The starting design is an 88-residue minibinder that lays its third helix across a tRNA-specific adenosine deaminase from Bacillota, with its second and fourth helices touching alongside.

Target sequence: MHFSDEQNENFMQMALDQAKIAQSYGEVPIGCTIIDNRTSEIISVGYNEREETQNAIKHAEIIAIENACAKIGSWRLEHMSLYVTLEPCPMCAGAIINSRVEEVIFGAYDPKAGSVGSINNLFEETKYNHQPDFVGGILADDSASLLQNFFREIRRKK

Starting binder sequence: MTEEKLKEKFEELFDKYSDVLTEEEIKILIEYFLDDDGDYREYNKTMDKLNQRRKNGEIKDTKLFRQAINQIEKTAEYLLEEEEEEDQ

Structure prediction before any mutation:
Amino acid sequence: MHFSDEQNENFMQMALDQAKIAQSYGEVPIGCTIIDNRTSEIISVGYNEREETQNAIKHAEIIAIENACAKIGSWRLEHMSLYVTLEPCPMCAGAIINSRVEEVIFGAYDPKAGSVGSINNLFEETKYNHQPDFVGGILADDSASLLQNFFREIRRKK
Amino acid sequence: MTEEKLKEKFEELFDKYSDVLTEEEIKILIEYFLDDDGDYREYNKTMDKLNQRRKNGEIKDTKLFRQAINQIEKTAEYLLEEEEEEDQ
Repeated sequence: MHFSDEQNENFMQMALDQAKIAQSYGEVPIGCTIIDNRTSEIISVGYNEREETQNAIKHAEIIAIENACAKIGSWRLEHMSLYVTLEPCPMCAGAIINSRVEEVIFGAYDPKAGSVGSINNLFEETKYNHQPDFVGGILADDSASLLQNFFREIRRKK
Repeated sequence: MTEEKLKEKFEELFDKYSDVLTEEEIKILIEYFLDDDGDYREYNKTMDKLNQRRKNGEIKDTKLFRQAINQIEKTAEYLLEEEEEEDQ
């Protein structure tokens, strides 16, 4: 781990704040932030926009990666840590690998789509050119509560 | 579903997957998938421990591990479908 436990929790809280923004727009409450490991600065944020954009690939991680690449003028995020409130799906895990993100910190595990521990773990495939480091469970109870509350509200309404 | 059928399926899973999952881990995961309001916090704790064990090299057969997780979920789906048929 590049950052301390306290720093990881602070950066994950920023991702949770993004998840709450998604929630306010009726999106699944997933948020992401990308931090420069060398400066500790926030490079980008993102929240889930699939419903707003009607675009299946507009996950929090994809938006944060696009914004980070645009900000630094490069496709390479080699010295960065990505914080996301829910375990990355296969698409986002692939995007993280392709962008050379150094480390992924995530909150809750995703039994339905999680590809960094739940269903499989794409970061453990040594035949890829890059294996991000990873840790899960950071502020997982907070992330889980947001998700559970969101899906309870949807079930109650229809 | 009957307690007897659940016990039978649990024993089948343990016989097959004990090399990659402990008895307690199988129990927690099957109970999670059997319950619509399953204990997501307990699922997260269990998966985080498993993820750490794999990262530390304590579970090396990642293919068998993936098969085990998938089969636990499918077993729960089977048991729930059988319960629906009994309630019709």

Binder Tyr40, Tyr43, Asn44, Met47, Asp48 and Asn51 gather around Tyr109 in a target loop, while helix 2 meets target Pro111 and helix 4 reaches target Asn120. Every structure and binding verdict here comes from prediction, and none has been measured. Each variant mutates the template, meaning the best binder so far.

Q: What does p.Asp37Glu + p.Asn44Arg do to the starting design?

A: It becomes far less likely to bind, by the model, so neither mutation is kept. Binder Asn44, on helix 3, fits against target Ala108 and hydrogen-bonds to the target's Tyr109 backbone, while binder loop residue Asp37 only grazes target Arg155. The variant cannot be placed reliably. Arginine may be too bulky for position 44, though the mutations are not tested separately.

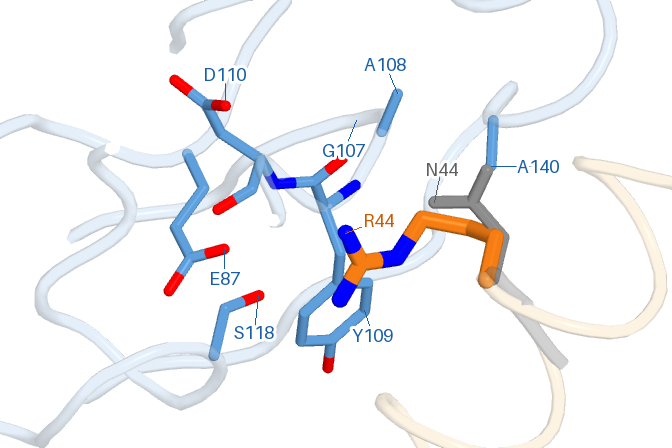
The p.Asn44Arg mutation, overlaid on the template's pose, with the old side chain gray, the new one orange and target residues, including Ala108 and Tyr109, blue. Each close-up shows one of several predicted models, with close polar atoms joined by dashes; the discussion ignores those that don't recur across predictions.

Q: How does p.Asp48Ala + p.Asn51Lys fare?

A: By the model, binding is far less likely, and the template stays. Both original helix 3 residues hydrogen-bond to target Tyr109, and binder Asn51 also bonds to the target's Val116 backbone. No dependable pose emerges for the variant. Plausibly, alanine gives up a useful bond, lysine overshoots asparagine's partners, or both.

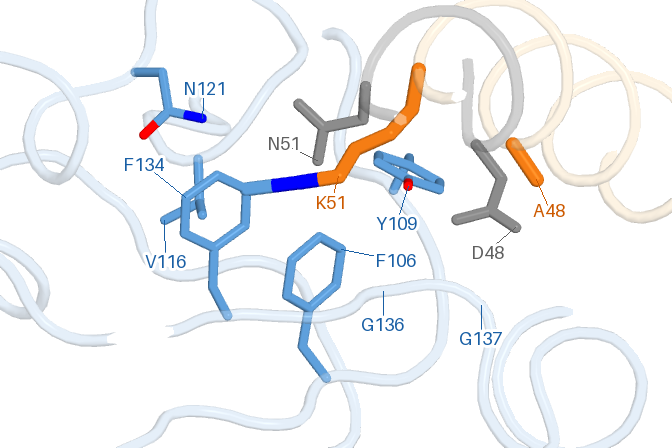
The p.Asp48Ala + p.Asn51Lys mutations near target Tyr109, Val116 and Phe134.

Q: What follows from p.Arg41Val + p.Arg66His?

A: This variant is more likely to bind, by the model, and becomes the template. On binder helix 4, Arg66 rested against target Asn120; histidine also contacts target Gly117 and Ile119 and hydrogen-bonds to the Ser118 backbone. On helix 3, valine gives up arginine's salt bridge to target Asp141 and hydrogen bond to Ser145. The histidine's fit along the loop may outweigh those losses.

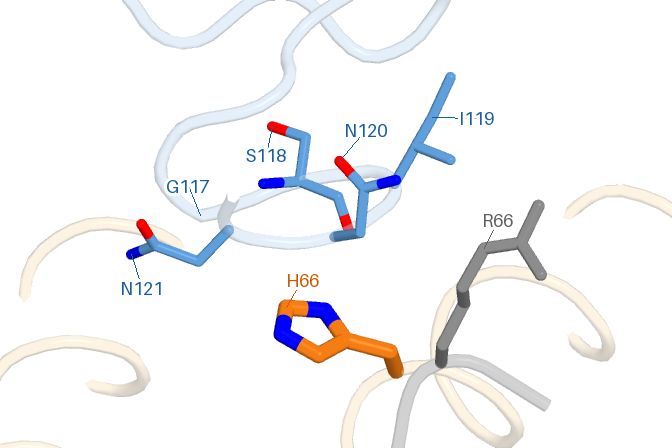
The p.Arg66His mutation beside target Gly117, Ser118, Ile119 and Asn120.

Q: What is the effect of p.Phe33Leu + p.Thr62Pro?

A: The model rates binding more likely, and both mutations carry forward. Leucine on helix 2 rests on target Pro111 as phenylalanine did, and position 62 on helix 4 has no lasting target contact either way. Binder Ile69 now touches target Ser118, but the contacts do not clearly explain the gain.

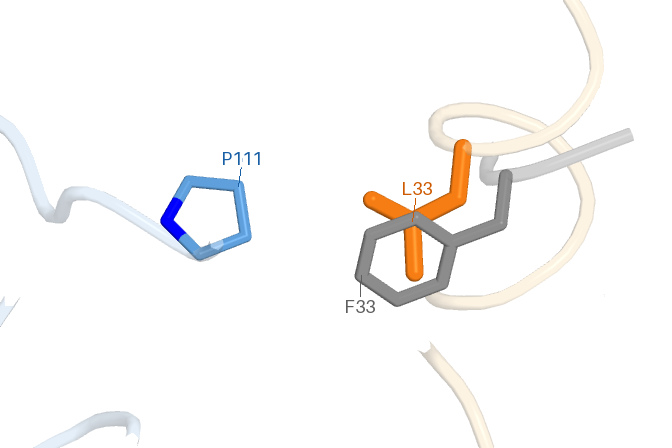
The p.Phe33Leu mutation next to target Pro111.

Q: How does p.Asp36Asn + p.Arg54Glu compare?

A: It is less likely to bind, by the model, and is dropped. Binder Arg54, on helix 3, forms a salt bridge with target Glu124; glutamate puts two negative charges together, a likely source of repulsion. Binder loop position 36 trades contact with target Arg155 for a backbone hydrogen bond to target Gln148.

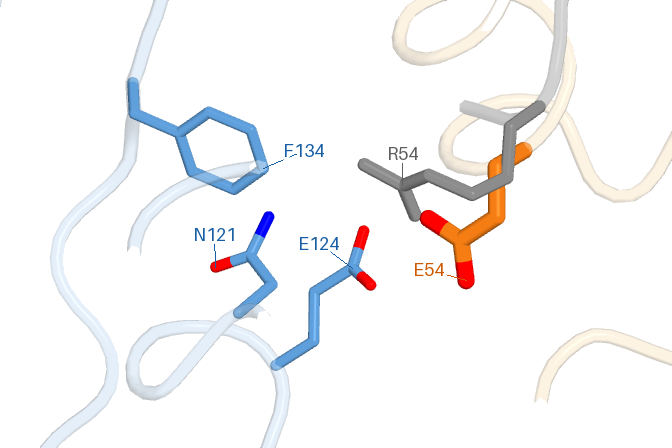
The p.Arg54Glu mutation with target Asn121, Glu124 and Phe134.

Q: What about p.Ile69Val + p.Glu77Asp?

A: Binding is about as likely as before, by the model, so the template stands. Both helix 4 side chains shorten while keeping their chemistry and partners: valine still touches target Ser118, and aspartate still pairs with target Lys112.

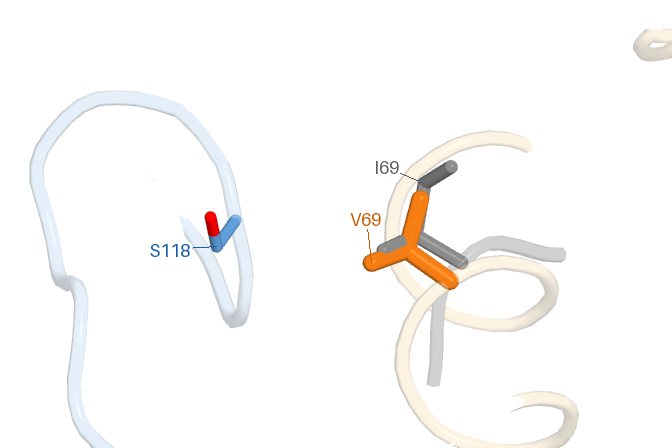
The p.Ile69Val mutation beside target Ser118.

Q: What happens with p.Arg54Ala + p.Glu73Leu?

A: The model finds it roughly as likely to bind, and the template is unchanged. Alanine loses the salt bridge to target Glu124. Leucine, on helix 4, exchanges a salt bridge to target Lys112 for nonpolar contact with target Pro111 and Ile119. That packing may offset the losses, or the bridges may contribute little.

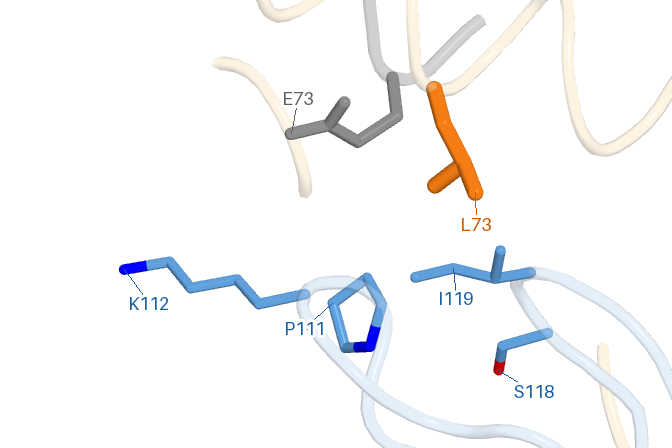
The p.Glu73Leu mutation among target Pro111, Lys112, Ser118 and Ile119.

Q: Where does p.Tyr43Asn + p.Glu73Arg lead?

A: The variant is far less likely to bind, by the model, and is set aside. Binder Tyr43, on helix 3, leans on target Pro111, which asparagine hardly reaches. Arginine at 73 lies against target Lys112, replacing a salt bridge with like charges. That pairing may be costly, though its share is not isolated.

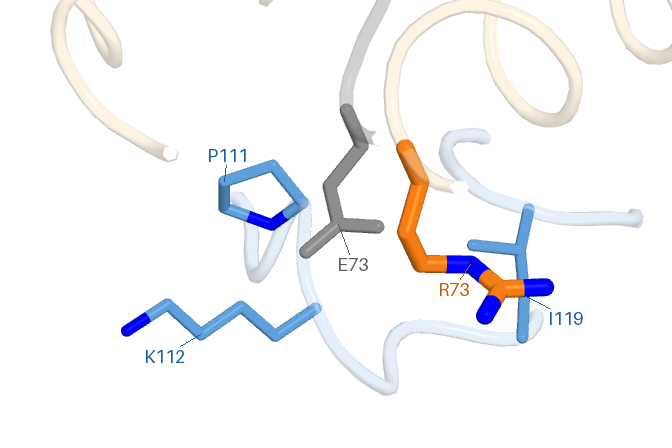
The p.Glu73Arg mutation near target Pro111, Lys112 and Ile119.

Q: How does the template respond to p.Asn44Tyr + p.Lys45Tyr?

A: Modelled binding becomes far less likely, and neither helix 3 mutation is kept. Tyrosine at 44 touches target Tyr109 and Gly137 but loses asparagine's backbone hydrogen bond and its seat against target Ala108 and Ala140. Position 45 loses only a faint contact with target Asp141. As with arginine, bulk at 44 is a plausible cause.

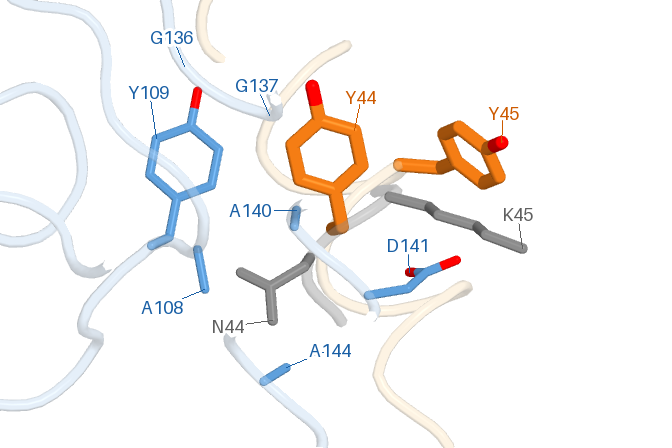
The p.Asn44Tyr + p.Lys45Tyr mutations with target Ala108, Tyr109, Gly137 and Asp141.

Q: What comes of p.Asp36Pro + p.Ile69Val + p.Asn70Arg?

A: By the model, it is more likely to bind, making it the new template. Proline keeps contact with target Arg155 and adds a backbone hydrogen bond to target Gln148. Valine still touches target Ser118, while arginine on helix 4 loses asparagine's bond to the target's Ile119 backbone. Since valine was part of a neutral pair earlier, proline stiffening the binder loop is a reasonable guess, but arginine could contribute.

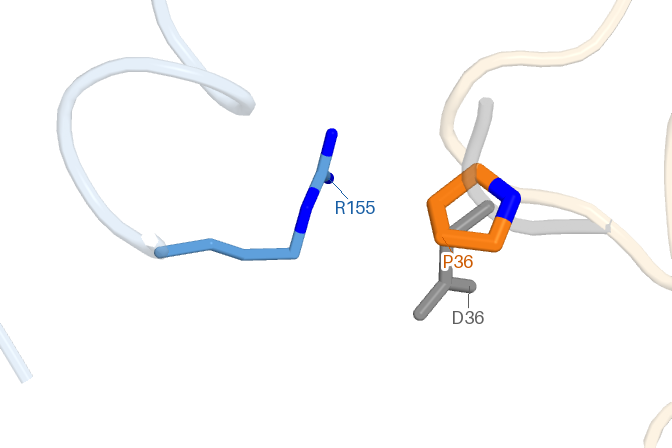
The p.Asp36Pro mutation beside target Arg155.

Q: How does p.Asn44Ser + p.Lys45Arg turn out?

A: The model judges it less likely to bind, so the template holds. Serine keeps the bond to the target's Tyr109 backbone but no longer reaches target Ala140. Arginine gains a salt bridge to target Asp141, while the binder loop trades bonds to target Gln148 for others. The new bridge apparently does not repay what is lost.

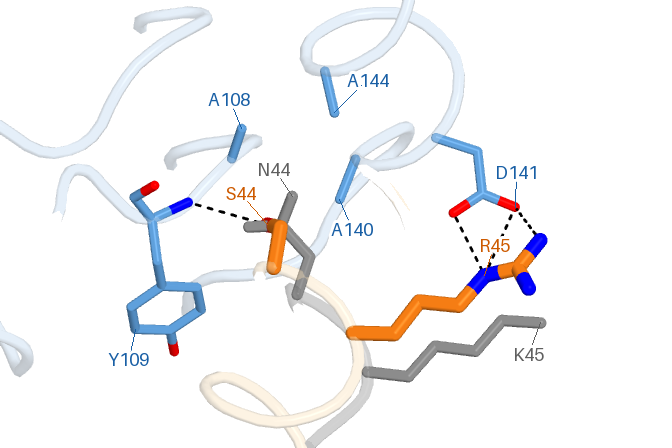
The p.Asn44Ser + p.Lys45Arg mutations near target Tyr109, Ala140 and Asp141.

Q: What does p.Tyr32Phe + p.Gly38Ala + p.Glu77Asp do?

A: It makes binding less likely, by the model, and is discarded. Position 32 on helix 2 still only brushes the target, loop position 38 keeps its backbone bond to target Gln148, and 77 still pairs with target Lys112. These contacts leave the decline unexplained, although alanine might strain a turn suited to glycine.

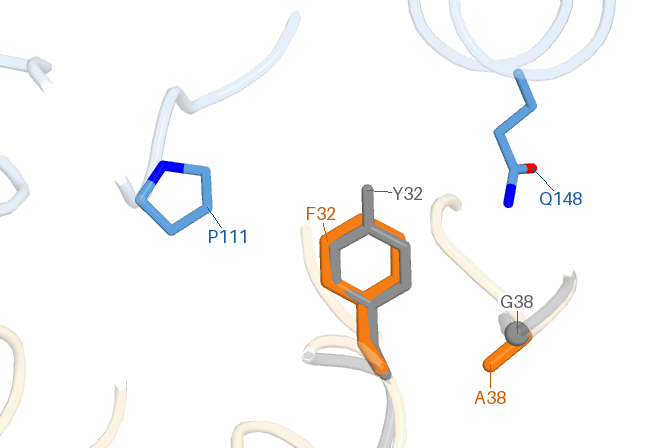
The p.Tyr32Phe + p.Gly38Ala mutations with target Pro111 and Gln148.

Q: What results from p.Asp37Asn + p.Asn51Gln + p.His66Gln?

A: This variant is less likely to bind, by the model, and is not adopted. Binder Asp37 forms salt bridges with target Arg152 and Arg155 in this template; neutral asparagine makes only hydrogen bonds. Glutamine at 51 preserves the bond to the target's Gly117 backbone, but glutamine at 66 merely skims that loop. Lost charge at 37 or lost fit at 66 could be responsible.

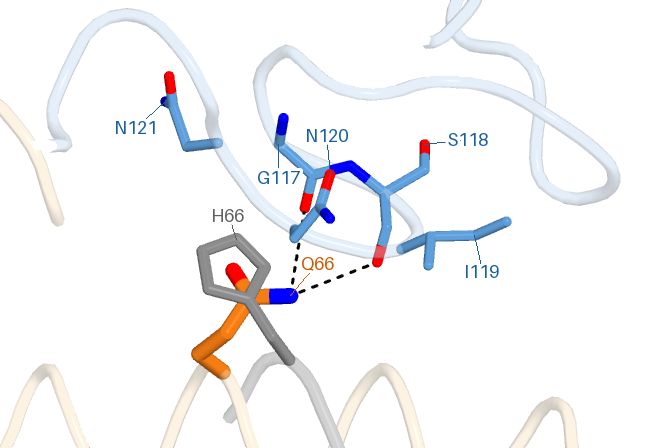
The p.His66Gln mutation along target Gly117 to Asn121.

Q: And p.Asp37Arg + p.Asn51Val + p.His66Leu?

A: Binding is far less likely, by the model, and the template remains. Arginine loses both salt bridges and brings positive charge against target Arg155. Valine touches target Tyr109 and Gly117 without a hydrogen bond, and leucine loses histidine's hold on the target loop. Any of these might hurt.

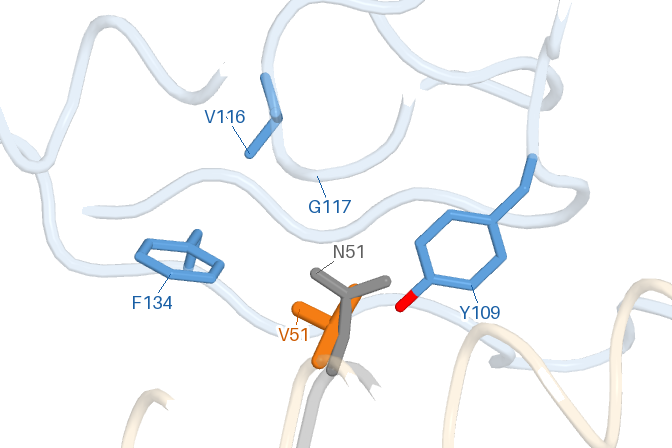
The p.Asn51Val mutation near target Tyr109, Val116, Gly117 and Phe134.

Q: How does p.Asn44Ser + p.Glu85Lys perform?

A: The model calls it less likely to bind, and it is not retained. Serine again keeps the backbone bond while losing target Ala140. Position 85, on helix 4, has no stable target contact before or after, so serine is the likelier cause, though a longer-range charge effect is possible.

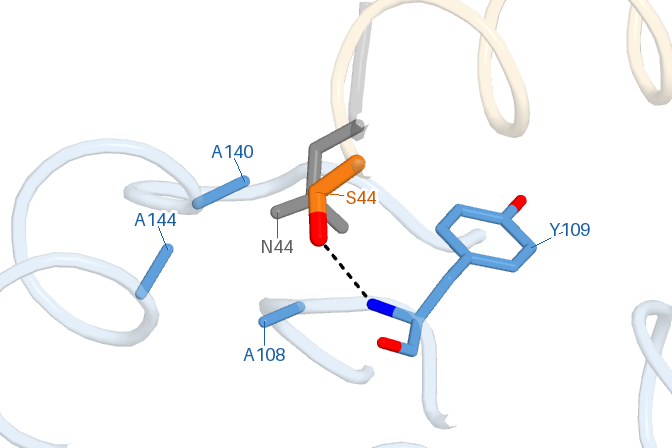
The p.Asn44Ser mutation beside target Ala108, Tyr109 and Ala140.

Q: What is the outcome of p.Tyr43Ala + p.Asn44Ser + p.Glu73Asn?

A: It is about equally likely to bind, by the model, and the template stays. Alanine scarcely reaches target Pro111, and serine retains the bond to the target's Tyr109 backbone. Asparagine swaps the salt bridge to target Lys112 for a hydrogen bond to the target's Pro111 backbone, perhaps compensating for serine. Tolerance of alanine at 43 suggests that arginine drove the earlier decline with p.Tyr43Asn + p.Glu73Arg.

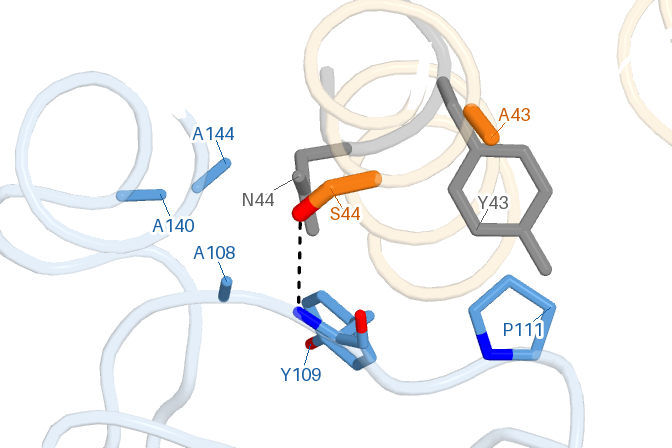
The p.Tyr43Ala + p.Asn44Ser mutations with target Ala108, Tyr109, Pro111 and Ala140.

The best design carries p.Phe33Leu + p.Asp36Pro + p.Arg41Val + p.Thr62Pro + p.Arg66His + p.Ile69Val + p.Asn70Arg. By the model, it is far more likely to bind than the starting design, and its interface is confidently predicted.

Final binder sequence: MTEEKLKEKFEELFDKYSDVLTEEEIKILIEYLLDPDGDYVEYNKTMDKLNQRRKNGEIKDPKLFHQAVRQIEKTAEYLLEEEEEEDQ

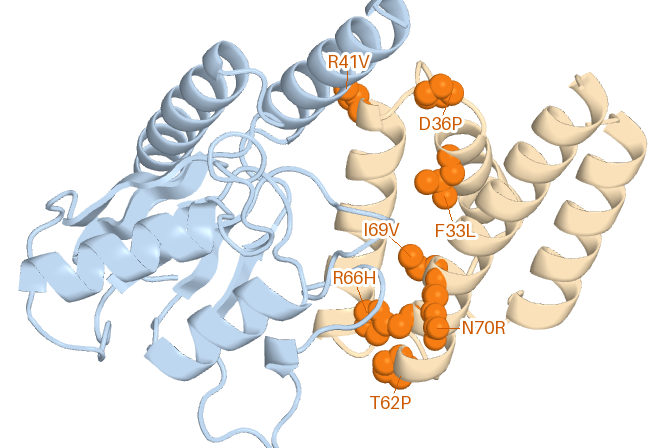
The final complex, with the target pale blue, the binder pale orange and side chains that differ from the start as orange spheres.

The predictions favor a binder whose helix 3 follows the target loop around Tyr109. Binder Tyr40, never varied, lies against target Ala108, Ala144, Leu147 and Gln148. Position 44 suits a compact hydrogen-bonding side chain, preferably asparagine, while polar binder Asp48 and Asn51 bond to target Tyr109 and Gly117. On one flank, binder His66 fits target Gly117 to Asn120. On the other, the binder's Pro36, Asp37 and Gly38 offer backbone bonds to target Gln148 and negative charge to target Arg152 and Arg155. Binder positions 43, 54 and 73 appear more forgiving, accepting some neutral replacements.

Because the mutations come in groups, these preferences are inferences. The predictions favor avoiding bulk at binder position 44, the loss of short polar side chains at 48 and 51, and like charges across the interface: an acid at 54 facing target Glu124, or arginine at 37 or 73 facing target Arg155 or Lys112.